Side-chain swaps in a minibinder against UPF0102 protein Gobs_3998

The binder covers a surface of strands and adjoining loops on Gobs_3998, a UPF0102 protein from Actinomycetota. This surface combines nonpolar side chains and accessible backbone groups with several positively charged arginines.

Target sequence: MSTDRLRDRPDRSGPTTVGRVRTTSDLGAHGERIAAAYLTDSGLRVLDRNWRCRDGELDIVARDGDALVFCEVKTRRAVGFGHPVEAVGHVKQRRLRVLAQRWLAAHDERAPELRFDVVGVLVRVDRPALVTHLRAAFP

Starting minibinder, 69 residues: PGIDMDALMDFVAEVVEGEVDPEEFLAFIQAYRNGEDDFFDEVMENGTEDQRRQIIEQMVTQWRAERAQ

Folding the sequences together gives this model.
């Protein structure tokens, strides 16, 4: 058994409501689950999710052949007027590079190439999410 | 202001096999952008040809899956 399956989880909604998003914090977690599944289906091996340290957090860390990939997930919903969805600017890019170094210092994983990807997730009512995956979004 | 839609559809026709109705696909793109997706616009405006191809192929695939009944 690769996972710890309990007879009862605290989640009183059960499996039939797993895809339903109820709060803003649930939206982010839902989007990250979608992104991780998408990356896995695309052939990447997910190594870590929502890794936190004193300097911040990394959404997804994955392996893609010779590349160690640090993937930022941008999740939004289709209902109502949208909030600004910003490109990953220079300040955020520098922070992601620092976090990548922190992750490398804390783990034994090594690769000849580091890569920074972005996954966009649009969560929709009664339809599958729309997913875009930009490989090597910035150097 | 915005993406050059004629150029976008020329690129789609080059990259993607099969028929793509320009009005329907452009409406899908606008719904995806939801008015405020600077990430999509940045890729289409400043991305490499390979980056643009990746995103467009992904979106056409998803649009076709929705149109299939």
């Amino acid at each position: 058994m690769s996972t710890d399956r309990l007879r009862d989880r605290p989640d009183r909604s059960g499996p039939t409501t797993v895809g339903r998003v109820r709060t803003t914090s649930d939206l982010g977690a839902h989007g990250e689950r979608i992104a991780a599944a998408y990356l896995t289906d695309s052939g990447l091996r997910v190594l870590d999710r929502n890794w936190r340290c004193r300097d911040g957090e990394l959404d997804i860390v994955a392996r893609d052949g010779d590349a160690l990939v640090f993937c930022e997930v941008k999740t939004r919903r289709a209902v109502g007027f949208g909030h600004p969805v910003e490109a990953v600017g220079h300040v955020k890019q520098r922070r992601l590079r620092v976090l990548a170094q922190r992750w490398l210092a804390a783990h034994d994983e090594r690769a000849p190439e580091l890569r920074f990807d972005v996954v966009g997730v649009l969560v929709r009512v009664d339809r599958p999410a729309l997913v875009t995956h930009l490989r090597a979004a910035f150097p | 202001p915005g993406i050059d839609m004629d150029a976008l559809m020329d690129f789609v026709a080059e990259v993607v096999e099969g028929e793509v109705d320009p009005e329907e696909f452009l409406a899908f793109i606008q719904a995806y952008r939801n008015g405020e997706d600077d990430f999509f616009d940045e890729v289409m405006e400043n991305g490499t040809e390979d980056q643009r191809r990746q995103i467009i192929e992904q979106m056409v695939t998803q649009w076709r899956a929705e149109r299939a009944q």

At the start, binder helix 2 lies against target L122, L130 and T132, helix 3 meets target V85, V118 and L134, and helix 4 follows the target from R124 to A136. Each trial alters the best design so far, called the current lead. All structures, and all judgments of whether a swap strengthens or weakens binding, are computed rather than measured.

(1) Let us begin with E66D, which is predicted to hurt binding. In helix 4, E66 forms salt bridges with target R124 and R127. Aspartate keeps the charge on a shorter side chain, but the variant cannot be placed reliably on the target, so the cause is unclear. The starting design remains the current lead.

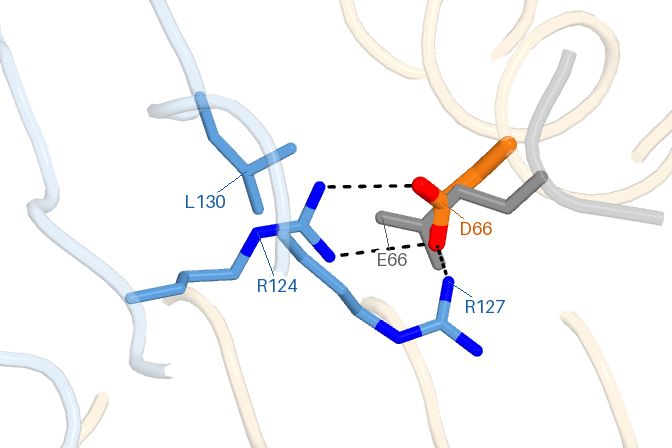
E66D beside target R124, R127 and L130, with the old side chain in gray, the new one in orange and target residues in blue. The close-ups each come from a single predicted structure, whose polar contacts are dashed; the description keeps to bonds found in a majority of the models.

(2) Given E36Y+I55V, the variant is expected to fall short of the current lead. Loop residue E36 only grazes target P84 and V85, while I55 in helix 4 rests against target T132 and L134. No dependable complex emerges after the swaps. Valine may fill the space less well, but its effect cannot be separated from that of the bulky tyrosine.

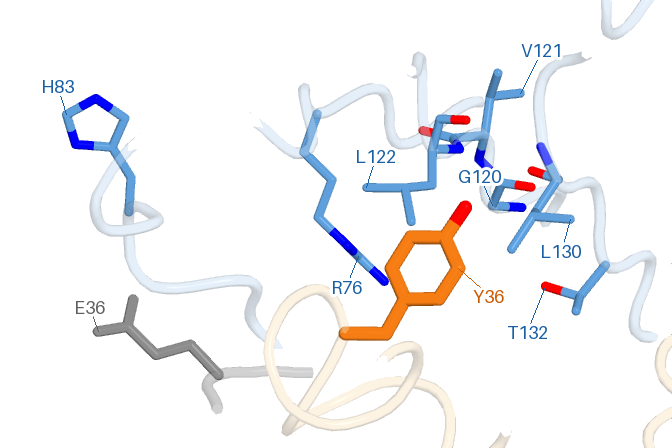
E36Y, with the variant laid onto the earlier design's pose, near target residues including R76, H83 and L122.

(3) The D41M variant is predicted to bind the target less well. D41, in helix 3, has no stable target contact, and replacing its charge with a nonpolar side chain leaves the binding mode uncertain. The contacts do not explain this loss.

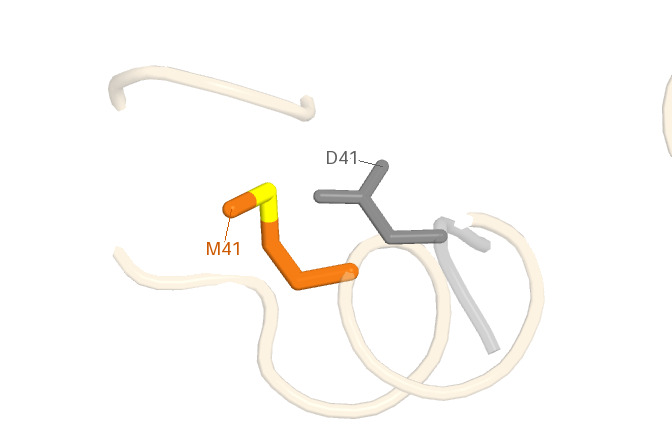
D41M, with no target residue close enough to be drawn.

(4) Consider Q51H, which improves predicted binding. In helix 4, Q51 lies against target L134 and hydrogen-bonds to the backbone of target A136. Histidine preserves these interactions and also contacts target A137, suggesting that its flat, polar ring offers a better packing surface. The variant becomes the current lead.

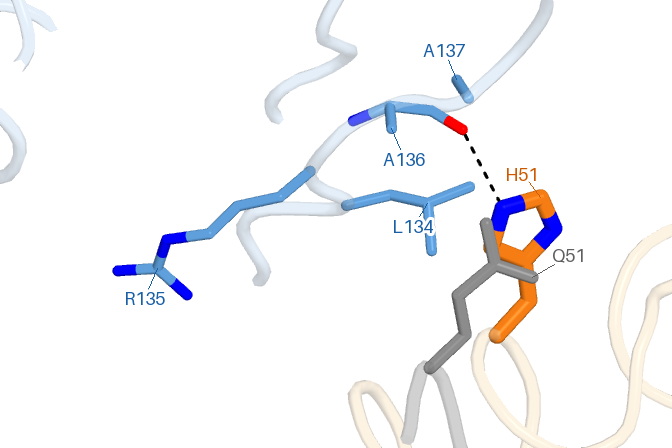
Q51H beside target L134, R135, A136 and A137.

(5) For the modelled complex, E42D+E66D is an affinity-enhancing change. E42 in helix 3 has no lasting target contact, whereas D42 sits against target A87. D66 retains the salt bridges to target R124 and R127. Since E66D alone fares worse in trial 1, the gain plausibly involves the new contact, although E42D is not tested alone. Both swaps are carried forward.

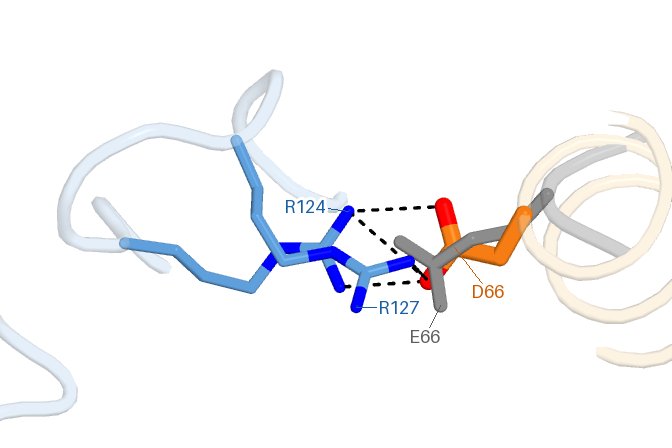
E66D beside target R124 and R127.

(6) Let us turn to Y32M+Q62E, which is predicted to hurt binding. Y32 in helix 2 covers target L122, L130 and T132, hydrogen-bonding to T132 through its side chain and to target R76 through its backbone. M32 keeps only the L130 contact, and its backbone bonds to target R124 instead. In helix 4, Q62 contacts target L130 and V131 and bonds to the V131 backbone, whereas E62 merely brushes target Y38 and V131. The binder shifts: D37 and F39 gain contacts with target L122 and T132, respectively, while F28, Q58 and D66 lose their respective interactions with target L130, H133 and R124. Either swap could be responsible.

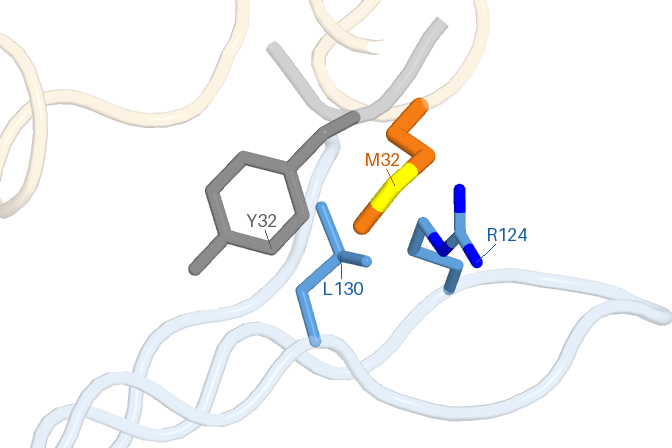
Y32M, with the old binder laid onto the new pose, beside target R124 and L130.

(7) Given the reversion H51Q, the variant is expected to bind less well than the current lead. Glutamine still contacts target L134 and hydrogen-bonds to the target backbone at A136, and now at A137 too, but the packing against A137 disappears. The fit of the ring therefore seems to matter more than the added bond, and H51 stays.

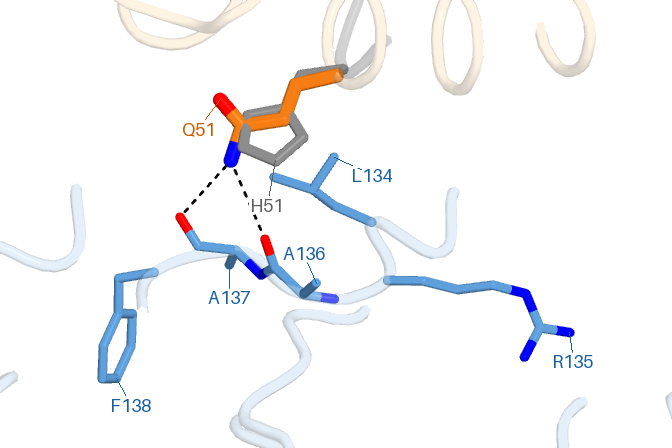
H51Q beside target L134, R135, A136, A137 and F138.

(8) The D37W+Q58T variant is predicted to bind far worse. Loop residue D37 forms a salt bridge with target R76, and Q58 in helix 4 lies against target H133 and bonds to its backbone. The variant has no reliable placement. Tryptophan removes the charge and threonine may lack the reach for the backbone bond, but their separate costs are unknown.

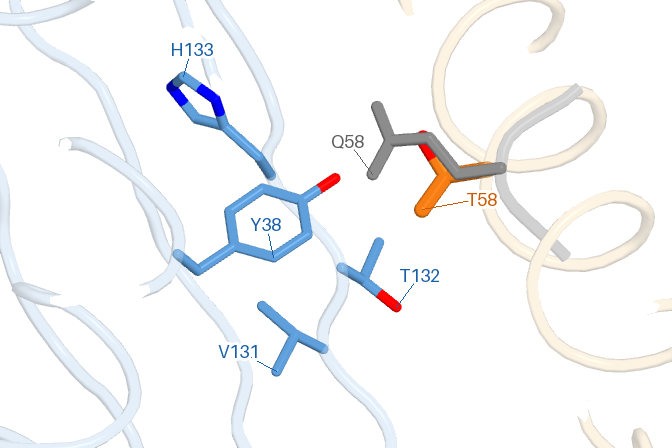
Q58T beside target Y38, V131, T132 and H133.

(9) Consider Q62W, which greatly worsens computed binding. Q62 fits against target L130 and V131 while bonding to the V131 backbone, and with tryptophan no convincing complex is found. The large indole is probably hard to accommodate so close to the target strand.

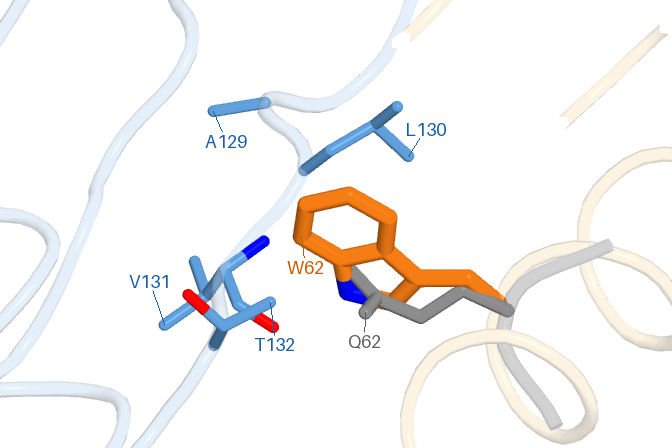
Q62W, with the variant laid onto the earlier design's pose, beside target A129, L130, V131 and T132.

(10) For the modelled complex, R33W is a strongly affinity-reducing change. R33 in helix 2 only skims target R76, yet the tryptophan variant cannot be positioned with confidence. So slight a contact does not account for the cost of replacing a flexible, charged side chain with a large aromatic one.

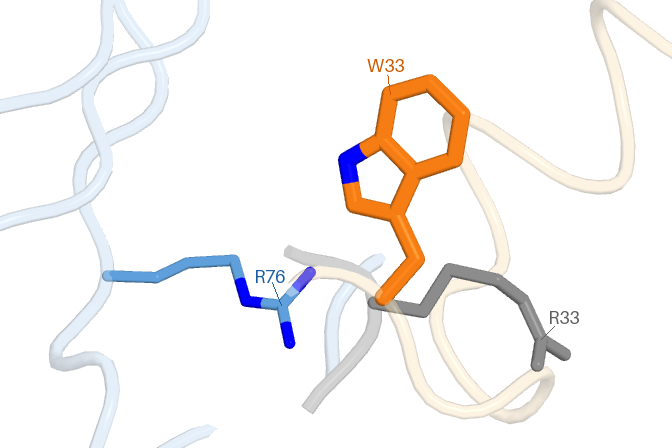
R33W beside target R76.

(11) Let us examine Y32I, which is predicted to hurt binding severely. Y32 spreads over target L122, L130 and T132 and hydrogen-bonds to T132, while the variant has no clear binding mode. Isoleucine is nonpolar but lacks both ring and hydroxyl, which suggests that hydrophobicity alone is insufficient here.

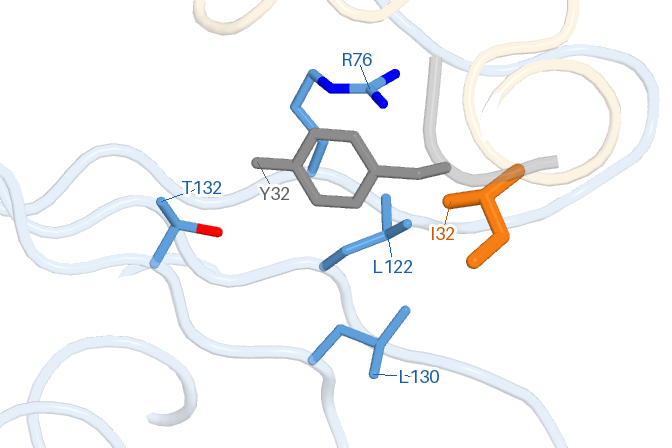
Y32I beside target R76, L122, L130 and T132.

(12) Given Y32L, the variant is expected to fall far short of the current lead. The tyrosine's contacts with target R76, L122, L130 and T132 again give way to an uncertain placement. Leucine generally suits helices better than isoleucine, so the shared loss points toward the missing ring and hydroxyl.

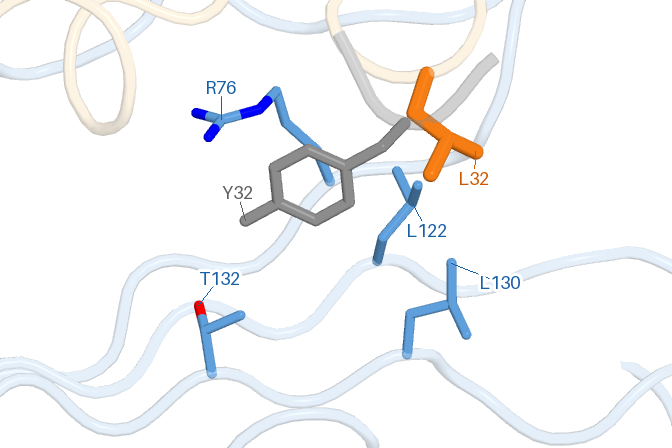
Y32L beside target R76, L122, L130 and T132.

(13) The Q62H variant is predicted to bind the target better. Histidine keeps the contact with target L130 and the bond to the target V131 backbone, although it no longer packs against V131. Nearby, binder Q58 gains a contact with target T132. The compact polar ring may let helix 4 settle more favorably along the strand. Q62H joins the current lead.

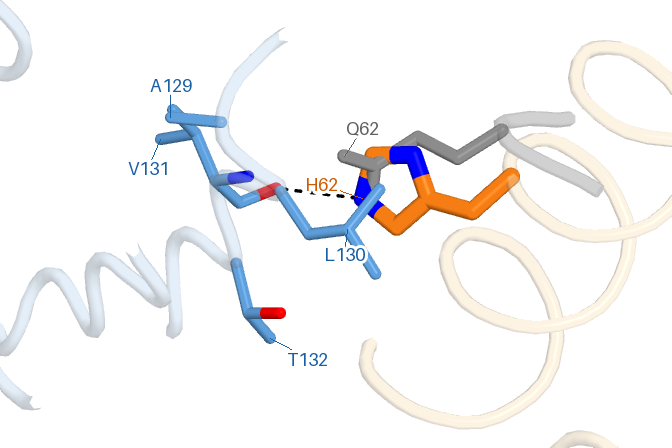
Q62H beside target A129, L130, V131 and T132.

(14) Consider Y32I+Q54Y, which greatly worsens predicted binding. In the current lead, Y32 contacts target L122 and L130 and bonds to target R76 and T132. Q54, in helix 4, lies against target L134 and R135 and bonds to the R135 backbone. The variant yields no trustworthy complex. Because Y32I alone is already very costly in trial 11, little can be inferred about Q54Y.

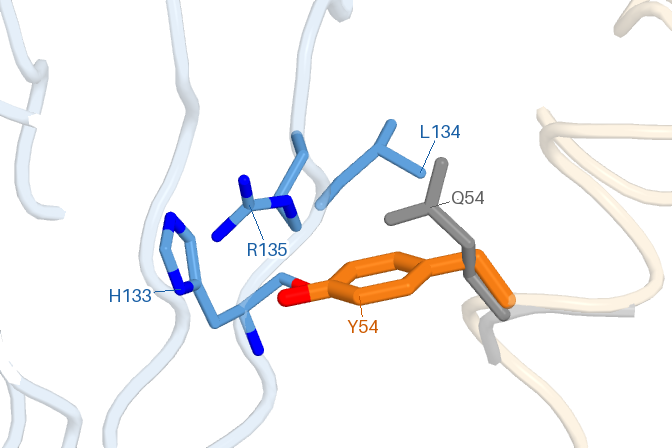
Q54Y, with the variant laid onto the earlier design's pose, beside target H133, L134 and R135.

(15) For the modelled complex, Y32T+Q58F reduces affinity sharply. Threonine is probably too short to span target L122 and L130 as Y32 does. Q58 rests on target T132 and H133 and makes a hydrogen bond to the H133 backbone that a phenylalanine side chain cannot supply. The variant's placement is unresolved, and either swap may contribute.

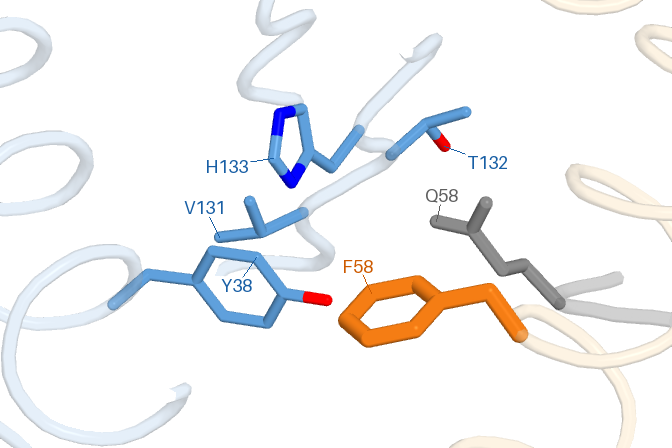
Q58F beside target Y38, V131, T132 and H133.

(16) Let us take H62I, which is predicted to hurt binding badly. H62 contacts target L130 and bonds to the target V131 backbone, whereas the isoleucine variant finds no well-defined position. Together with the other swaps at this site, this suggests a preference for a moderately sized hydrogen-bond donor.

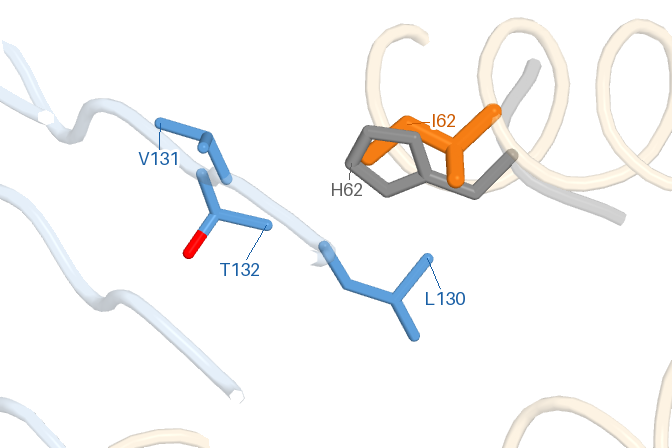
H62I beside target L130, V131 and T132.

(17) Given N34L+G35P, the variant is expected to bind far more weakly than the current lead. In the loop after helix 2, N34 lightly touches target R76, whereas L34 contacts target L122. Neither G35 nor P35 engages the target steadily. Binder F28 loses target L130, and Y32 loses both its contact with target L122 and its backbone bond to target R76. Leucine may compete with the tyrosine, or the rigid proline may reshape the loop.

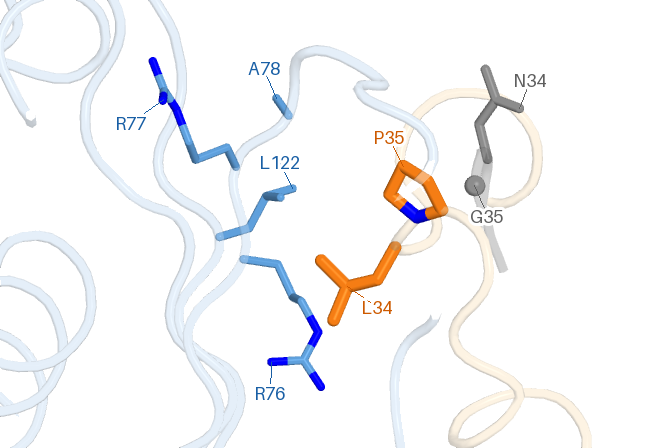
N34L+G35P, with the old binder laid onto the new pose, beside target R76, R77, A78 and L122.

(18) Consider M59L, which improves computed binding. At this helix 4 position, methionine and leucine both rest against target T132. Elsewhere, binder F39 gains a contact with target A87 and binder I55 loses its contact with T132. The less flexible leucine may seat the helices better, although the contacts do not settle the cause. The swap is kept.

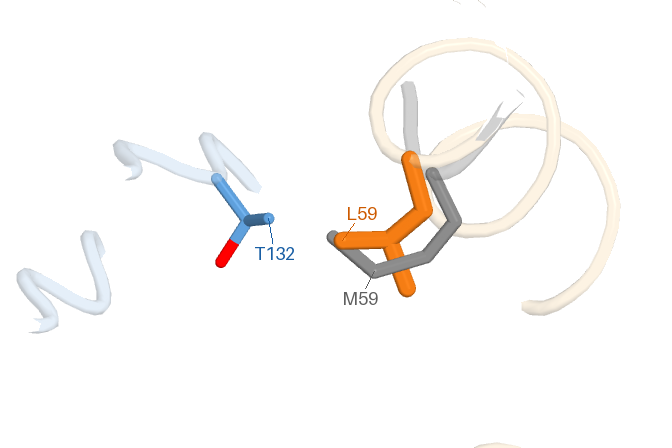
M59L beside target T132.

The best design overall carries E42D+Q51H+M59L+Q62H+E66D. It is predicted to bind far better than the starting design, and its interface is modelled with confidence.

Final sequence: PGIDMDALMDFVAEVVEGEVDPEEFLAFIQAYRNGEDDFFDDVMENGTEDHRRQIIEQLVTHWRADRAQ

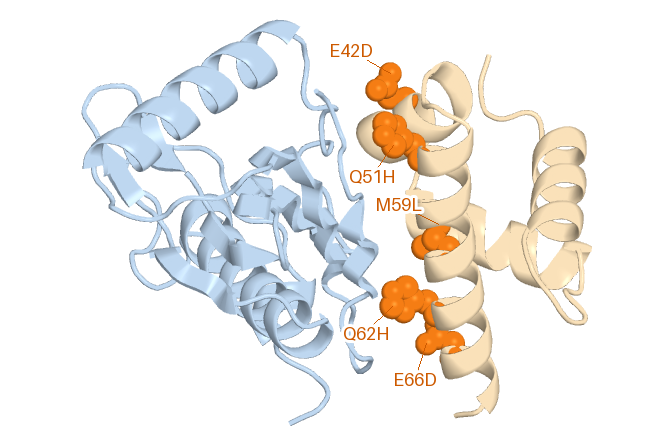
The whole final complex, with the target in pale blue, the binder in pale orange and the side chains that differ from the start as orange spheres.

On this target, the predictions favor a binder that covers the nonpolar parts of the strands. Tyrosine at binder position 32 does so over target L122, L130 and T132 while also hydrogen-bonding to T132. Hydrophobic binder residues complete the cover: F28 on target L130, F39 on target A87, V118 and L134, I55 on target L134, and leucine in preference to methionine at position 59, on target T132.

Along helix 4, the predictions favor moderately sized polar side chains that both pack and reach the target backbone. Binder H51, Q54, Q58 and H62 bond to target A136, R135, H133 and V131, respectively, with histidine preferred to glutamine at 51 and 62. Acidic residues meet the arginines, binder D37 pairing with target R76 and binder D66 with target R124 and R127. In helix 3, D38 and F39 bond backbone to backbone with target V85, and D42 contacts target A87.

The predictions disfavor aliphatic replacements for binder Y32, tryptophan or isoleucine at 62, and the hydrophobic swaps R33W and D41M, even though R33 and D41 make little or no target contact. The evidence against E36Y+I55V, against N34L+G35P and against replacing D37 or Q58 comes only from paired swaps, so the cost of each individual swap is less certain.